The face of this target that the binder must cover poses a mixed chemical problem. A small nonpolar surface, built from alanine, valine, leucine and isoleucine side chains, is ringed by arginines, and loops and a strand edge leave polar backbone groups exposed. A good partner has to bury the nonpolar part, answer the positive charge around it and satisfy the open backbone, all with the side chains of a few helices. The target is a bacterial lactoylglutathione lyase (methylglyoxalase)-like protein, and the binder is a minibinder of 85 residues. Everything below, poses and outcomes alike, was computed by a structure prediction model, and real binding may differ.

Target sequence: MDIRICIDVDDLERGIAFYTQGLGLRLGRRLDSDWAELLGAGSAIDLLSNPAGSAPLGQDKPQRRDYARHWTPVHLDFVVTDIAEATRKLVSLGAVLERPIGDRRWGRMASLADPFGHGIDLLEFKGRGYDELLQPPRGEGL

Starting binder sequence: MDKKILKEFAKLLEEGKEDKFINAVYELFVLYDLSEEEALEMKKYFDKYDPEIGEFVFATYKNLQKKYSKNPDRREELKEEAKKQ

Predicted complex (target, then binder):
């Protein structure tokens, strides 16, 4: 089973520029101004262009697309090699830094809002990365 | 804008501490309600260093001013963190 990640944006060209120039992803397939595939991460990212105020659940439902910053129980973590460079580039492309670059046992992390209201994290792994959160396995001499 | 502050921030870049510079710029704009004129002065200073750094500085100002300069709870949280280290 594979996963694809769909990200709604209110402007496809700005979305492409943000994720390709900011994170080094590559433009793959594209359909006019409606959809762009981004490659280079472990899974494909589909940017879907939908205007603010459009109805994601149909016109008979009250929900309307809103690209103001919000929190949701789902977000993306991007693992990068240079968190300072990535933070600087993303901010210059319209991201809002929300938690500055901070140390963790496994590396460094920063939290941002992308220009489309989505919360994203940058992770820079050091040492064994997330394995630093685990108790090391005991060796067994038999 | 106080040139001593700008020189202090520039020293972080000269020492290769870009992560500390990014954090210092972030803290400045969160804790203080600088005018756009002051932010442009800061941009011009860092443009001489590197135009990409100047762009980052001004983008940080614009993005945070819209969201955090008028958020007293977030500003207090940062002040409490600074008091600890």
């Amino acid at each position: 089973m594979d996963i694809r990640i769909c990200i709604d944006v209110d402007d496809l060209e700005r979305g492409i520029a943000f994720y390709t120039q900011g994170l080094g992803l590559r433009l793959g397939r594209r359909l006019d101004s409606d959809w762009a595939e981004l490659l280079g991460a472990g899974s494909a990212i589909d940017l879907l262009s939908n205007p603010a105020g459009s109805a994601p659940l149909g016109q008979d439902k009250p929900q309307r697309r809103d690209y103001a910053r919000h929190w949701t129980p789902v977000h993306l973590d991007f693992v990068v090699t240079d968190i300072a460079e990535a933070t600087r580039k993303l901010v210059s492309l319209g991201a809002v830094l929300e938690r500055p670059i901070g140390d963790r046992r496994w590396g460094r992390m920063a939290s941002l809002a992308d220009p489309f209201g989505h919360g994203i994290d940058l992770l820079e792994f050091k040492g064994r990365g997330y394995d630093e959160l685990l108790q090391p396995p005991r060796g067994e001499g038999l | 804008m106080d040139k001593k502050i700008l020189k202090e921030f520039a020293k972080l870049l000269e020492e290769g501490k870009e992560d500390k510079f990014i954090n210092a710029v972030y803290e400045l704009f969160v804790l203080y309600d600088l005018s756009e004129e002051e932010a442009l002065e800061m941009k011009k200073y860092f443009d001489k260093y590197d135009p990409e750094i100047g762009e980052f500085v001004f983008a940080t100002y614009k993005n945070l001013q819209k969201k955090y300069s008028k958020n007293p709870d977030r500003r207090e949280e940062l002040k409490e963190e600074a008091k600890k280290q």

In the starting model, two binder helices carried the interface. On helix 2, E18 and D19 formed salt bridges with the target's R88 and R108, I22 sat against A84, T87 and I101, and N23 and Y26 hydrogen-bonded to the backbone of I101 and E98. On helix 4, E52 paired with R88, F56 covered R88 and V91, A59 lay against V91 and S92, and N63 hydrogen-bonded to the backbone of A95. Further along that helix, L64, K67 and Y68 lined V96, with K67 also reaching R69. The starting design was the first lead.

## Step 1: E55→V

Binder residue E55 sits on helix 4, at the edge of the interface, where it only grazed the target's S92. The mutation exchanged a charged side chain for a smaller, nonpolar one. The modelled interaction got weaker, and the starting design remained the current lead. V55 made the same glancing contact with S92, while K67 elsewhere on the helix lost its contact with R69. The contacts at position 55 do not explain the drop.

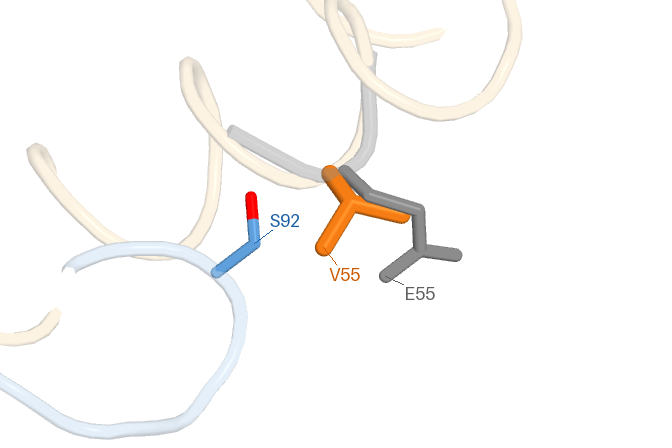
Close-up of E55→V on the binder, with the target's S92 drawn; the old side chain is gray, the new one orange and the target blue. Dashes in these pictures mark polar contacts in a single prediction; only those that persist from model to model count as bonds in the text.

## Step 2: D73→E

D73 lies on helix 5 of the binder and had no lasting contact with the target. The mutation kept the negative charge and lengthened the side chain slightly. Predicted affinity was essentially unchanged, and the lead stayed as it was. E73 did not reach the target either, so a neutral result was probably to be expected from so conservative a change away from the interface.

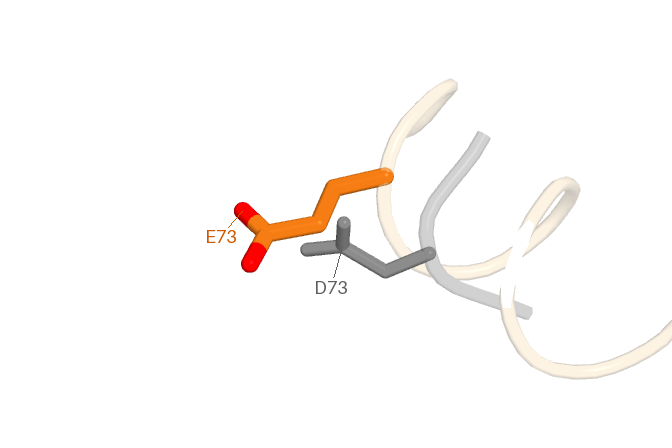
Close-up of D73→E, with the old binder laid onto the new pose; no target residue is close enough to be drawn.

## Step 3: D19→A

On helix 2, D19 touched the target's I101 and R108 and formed a salt bridge with R108. Alanine removed the charge and most of the side chain. The mutant performed on a par with the lead in silico and was not carried forward. A19 still rested against I101, but the contact with R108 was gone. The salt bridge probably contributed little to the prediction, perhaps because such a pair must give up water to form.

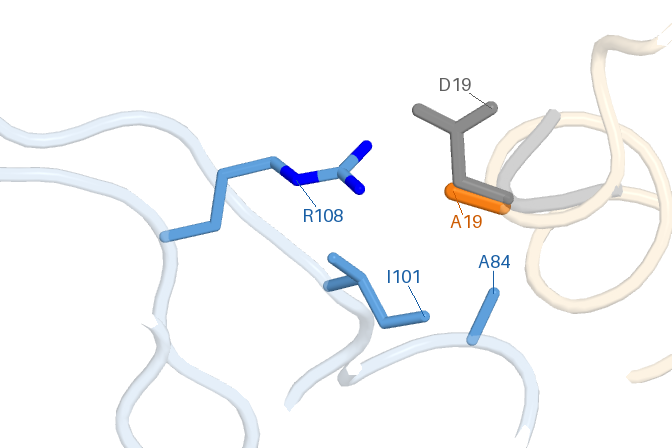
Close-up of D19→A on the binder, with the target's A84, I101 and R108 drawn.

## Step 4: Y68→V

Y68, on helix 4, leaned on the target's V96. Valine is also nonpolar but much smaller, and it has no ring. The complex was predicted to be about as stable as before, so the lead did not change. V68 no longer held a lasting contact with the target, and K67 lost R69, but the binder's E81 gained a salt bridge with the target's R99. That new charge pair may have offset the lost contacts, although this single variant cannot show it.

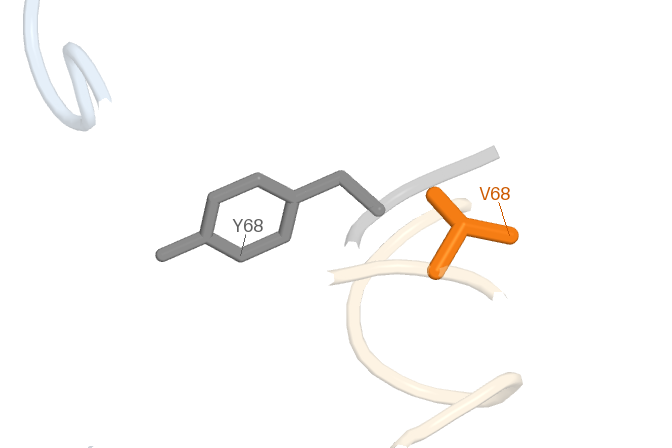
Close-up of Y68→V, with the old binder laid onto the new pose; no target residue is close enough to be drawn.

## Step 5: E55→R

This mutation returned to E55, with its slight contact to S92, and reversed the charge. R55 underperformed the current lead in silico, and the starting design was kept. The new side chain still only brushed S92. I22 gained a contact with the target's R88, while K67 let go of R69. A positive charge may suit this arginine-rich surface poorly, but valine had also scored lower here, so charge repulsion cannot be the whole account.

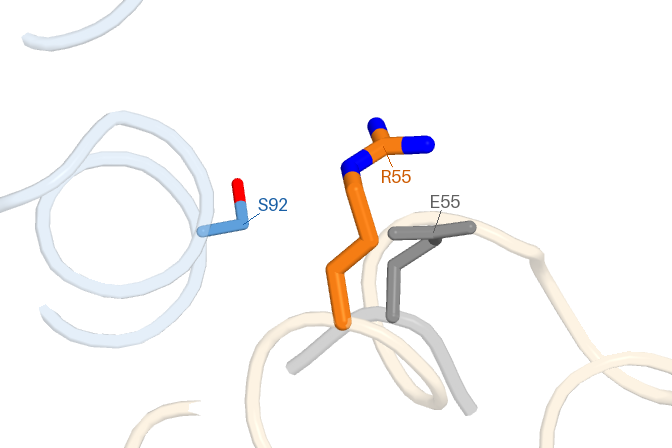
Close-up of E55→R on the binder, with the target's S92 drawn.

## Step 6: A59→H

A59 faces the target from the middle of helix 4, where its small methyl group lay against V91 and S92. Histidine brought a larger, polar ring to the same place. The mutation was predicted to destabilize the complex strongly, and the lead stood. H59 kept both neighbours and even added hydrogen bonds from its side chain to the backbone of V91 and S92. Elsewhere, N23 lost P100 and K67 lost R69, while E52 and I53 gained contacts with K89 and R88. The likely reason is size: a bulky ring where alanine had fitted closely may have disturbed the surrounding contacts at a cost the new hydrogen bonds did not repay.

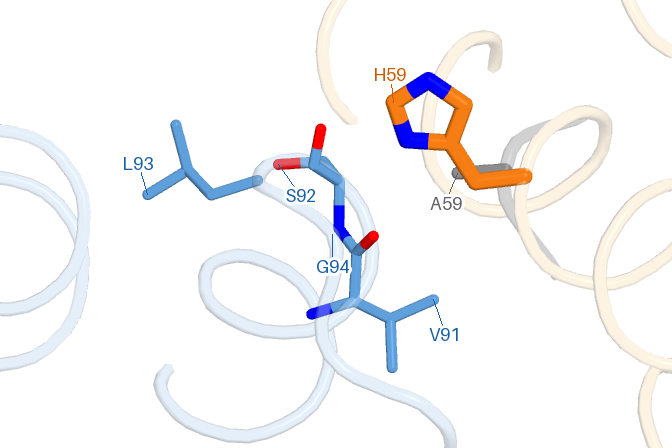
Close-up of A59→H on the binder, with the target's V91, S92, L93 and G94 drawn.

## Step 7: T60→S

Next to A59, T60 made only a marginal contact with the target's V91. Serine keeps the hydroxyl and drops one methyl group. Predicted affinity rose clearly, and the design carrying S60 became the current lead. The new residue touched V91 as lightly as the old one, and K67 lost its contact with R69. Nothing in these contacts accounts for the gain.

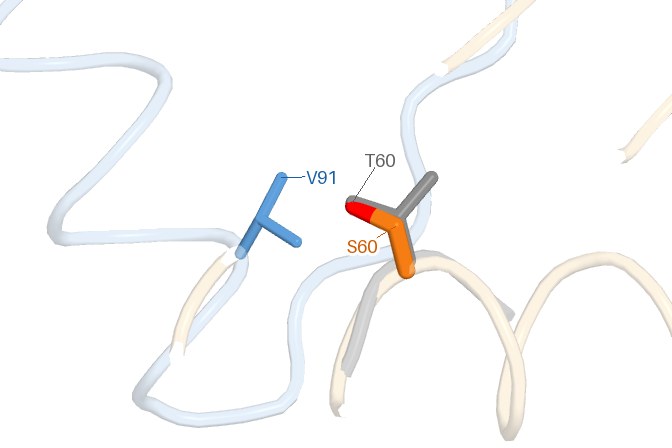
Close-up of T60→S on the binder, with the target's V91 drawn.

## Step 8: D19→A

The alanine mutation at position 19 was repeated, now with S60 in place. D19 again touched I101 and R108 and held its salt bridge with R108. The modelled interaction was neither stronger nor weaker to any meaningful degree, and the lead kept its aspartate. As before, A19 retained I101 and lost R108. The repeat supports the earlier inference that this salt bridge is dispensable in the model.

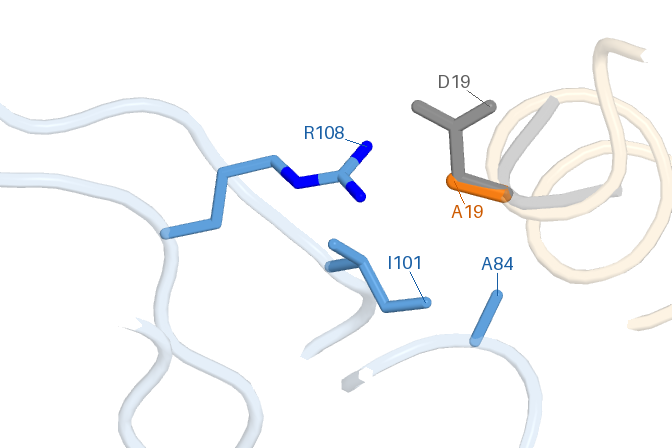
Close-up of D19→A on the binder carrying S60, with the target's A84, I101 and R108 drawn.

## Step 9: I22→V

I22 sits at the centre of the helix 2 contact, against the target's A84, T87 and I101. Valine is one methylene shorter but still branched and nonpolar. The mutant matched the current lead in silico, which was retained. V22 kept all three neighbours and added R88. Around it, E18 lost A84 and came near the target's D82, a residue of the same charge, and E52 lost its salt bridge with R88. The preserved nonpolar contact probably explains why so little changed.

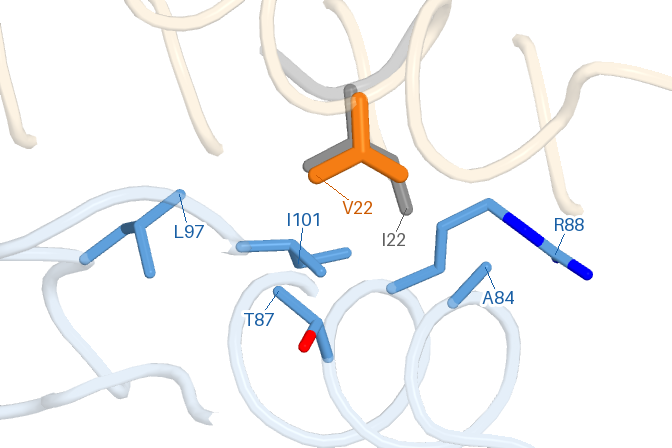
Close-up of I22→V on the binder carrying S60, with the target's A84, T87, R88, L97 and I101 drawn.

## Step 10: F56→Q

F56, on helix 4, covered the target's R88 and V91 with its ring, and its own backbone hydrogen-bonded to S92. Glutamine replaced the aromatic ring with a flexible polar chain. Predicted affinity fell sharply, and the lead was unchanged. The model did not settle on a reliable placement for the mutant, so its contacts cannot be read. A polar amide is probably a poor substitute for a large nonpolar ring against V91.

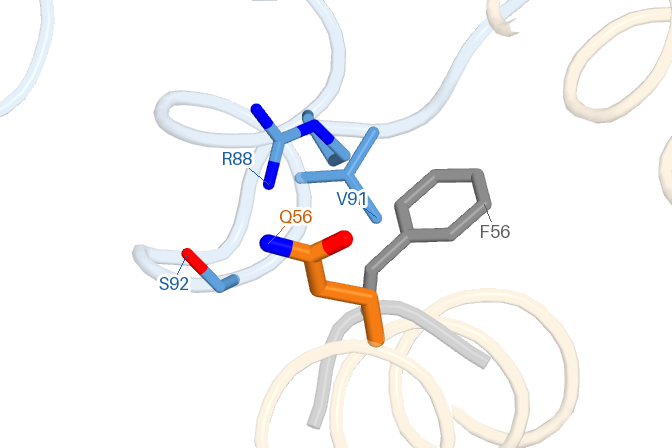
Close-up of F56→Q on the binder, with the target's R88, V91 and S92 drawn.

## Step 11: E55→V

Valine was tried at position 55 again, this time beside S60. E55 still only skimmed S92. The result was indistinguishable from the current lead, unlike the weaker prediction seen in the starting design, and E55 was kept. V55 made the same slight contact, and no other contact shifted. The effect of valine here seems to depend on the rest of the binder, for reasons the contacts do not reveal.

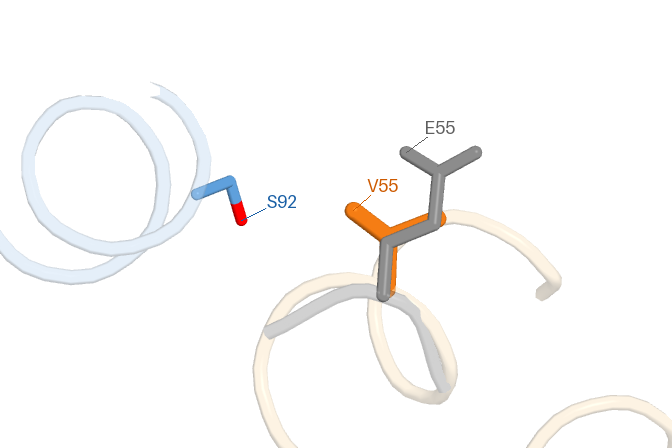
Close-up of E55→V on the binder carrying S60, with the target's S92 drawn.

## Step 12: K67→Y

In the current lead, K67 near the end of helix 4 formed a salt bridge with the target's E98. Tyrosine gave up the positive charge for an aromatic ring bearing a hydroxyl. The mutation was predicted to stabilize the complex by a large margin, and the design with S60 and Y67 became the new lead. Y67 lay against R69, V96, E98 and A113 and hydrogen-bonded to E98. N63 exchanged V96 for G94, the backbone hydrogen bond from F56 to S92 disappeared, and K66 came near R14, a residue of like charge. The gain probably came from the broad ring, which covered more of the surface than lysine had.

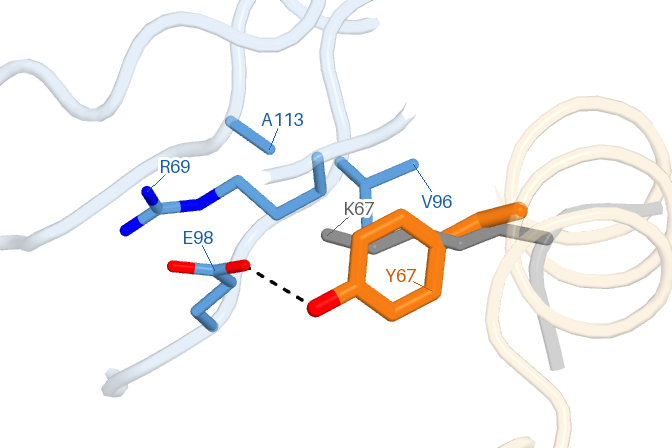
Close-up of K67→Y, with the old binder laid onto the new pose and the target's R69, V96, E98 and A113 drawn.

## Step 13: Y67→F

Phenylalanine at position 67 kept the ring and removed only the hydroxyl, which had joined Y67 to E98 while the ring touched R69, V96, E98 and A113. The modelled interaction stayed at the same level, and Y67 remained in the lead. F67 held R69, V96 and A113 but lost E98. Elsewhere, R74 approached the target's R69, a like charge, and E81 formed a salt bridge with R99. The ring therefore seems to matter more than the hydroxyl, although the new E81 pair may have masked a small loss.

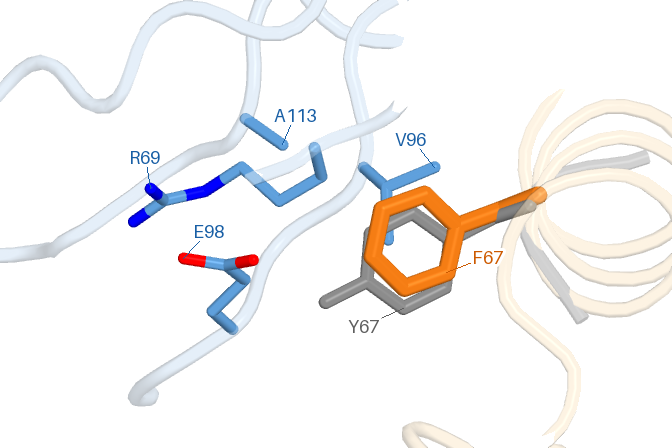
Close-up of Y67→F on the binder, with the target's R69, V96, E98 and A113 drawn.

## Step 14: I22→V

Valine at position 22 was modelled again, now alongside S60 and Y67. I22 touched A84, T87 and I101, as before. The complex was predicted to be no more and no less stable, and isoleucine was retained. V22 kept T87 and I101 but lost A84, in keeping with its shorter side chain. I53 gained R88, E81 gained R99, and R74 moved close to the like-charged R69.

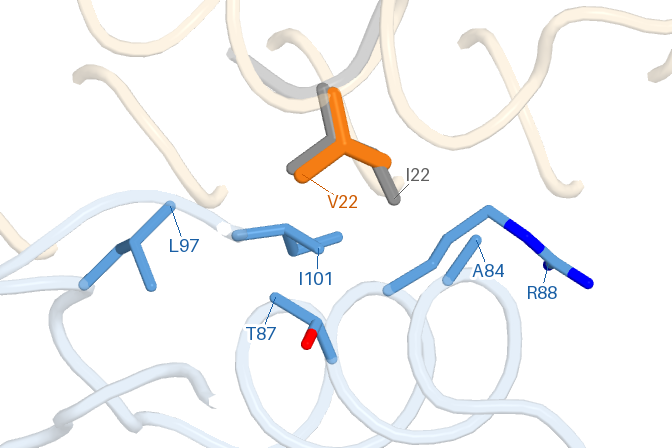
Close-up of I22→V on the binder carrying S60 and Y67, with the target's A84, T87, R88, L97 and I101 drawn.

## Step 15: I22→L

Leucine has the same size as isoleucine but branches one carbon further out. It replaced the I22 that met A84, T87 and I101. Predicted affinity neither rose nor fell appreciably, and the lead was kept. L22 held A84 and T87 and exchanged I101 for R88, while R74 gained a salt bridge with the target's E98. This part of the surface probably tolerates different shapes of nonpolar side chain.

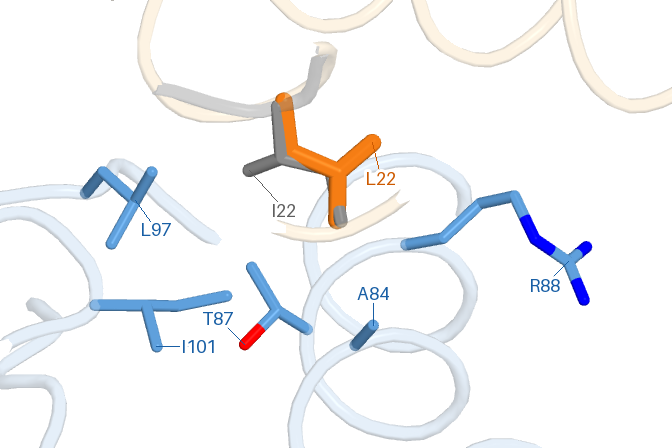
Close-up of I22→L on the binder, with the target's A84, T87, R88, L97 and I101 drawn.

## Step 16: F56→G

Glycine at position 56 removed the whole side chain that had covered the target's R88 and V91. The mutant underperformed the current lead in silico, and F56 stayed. G56 had only a trace of contact with V91. E52 lost its salt bridge with R88, and A59 lost S92. Loss of the ring's nonpolar contact is the likely cause, in line with the earlier result for glutamine.

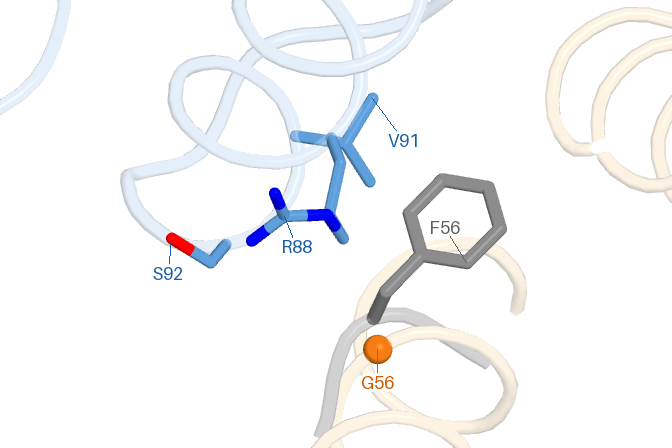
Close-up of F56→G on the binder, with the target's R88, V91 and S92 drawn.

## The final lead

The best design overall was the one reached at step 12. It differs from the start by T60→S and K67→Y, and together these were predicted to strengthen the interaction by a large margin.

Final binder sequence: MDKKILKEFAKLLEEGKEDKFINAVYELFVLYDLSEEEALEMKKYFDKYDPEIGEFVFASYKNLQKYYSKNPDRREELKEEAKKQ

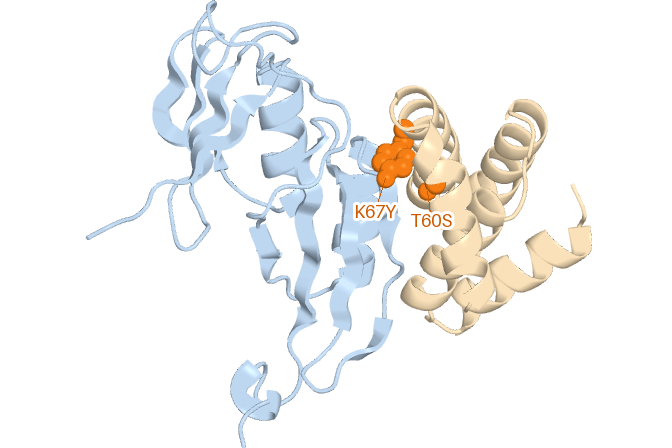
The whole final complex, with the target pale blue, the binder pale orange and the side chains that differ from the start shown as orange spheres.

## What this target wants from a binder

The predictions favor a binder that sets aromatic rings at two points along helix 4. Position 56 needs a large nonpolar ring over the target's V91 and R88: glutamine and glycine both weakened the prediction, though glycine may also have loosened the helix. Position 67 favors an aromatic ring over R69, V96 and A113. Tyrosine far outperformed lysine there, and phenylalanine equalled tyrosine, so a hydrogen bond to E98 looks optional.

Between them, the surface calls for small side chains. Alanine at position 59 suits the close approach to V91 and S92, and the one larger residue tried, histidine, was costly despite its added hydrogen bonds. Serine was preferred to threonine at position 60, for reasons the contacts do not show.

On helix 2, position 22 needs a medium-sized aliphatic residue against A84, T87 and I101 or R88; isoleucine, valine and leucine were equivalent. The neighbouring E18, N23 and Y26 keep charge pairing and backbone hydrogen bonds in the final model, as does E52 on helix 4, but none of them was varied, so their importance is only inferred.

Other positions leave more freedom. D19 could become alanine without a predicted loss, so its salt bridge with R108 is not essential in the model. Y68→V and D73→E were also neutral, each tested only in the starting design. At position 55, arginine is best avoided, while valine was unfavorable in one background and neutral in another. Overall, the predictions favor spending effort on well-placed rings and close-fitting small residues before adding charge pairs at the rim, and they warn against putting polar or bulky groups where the helix lies closest to the target.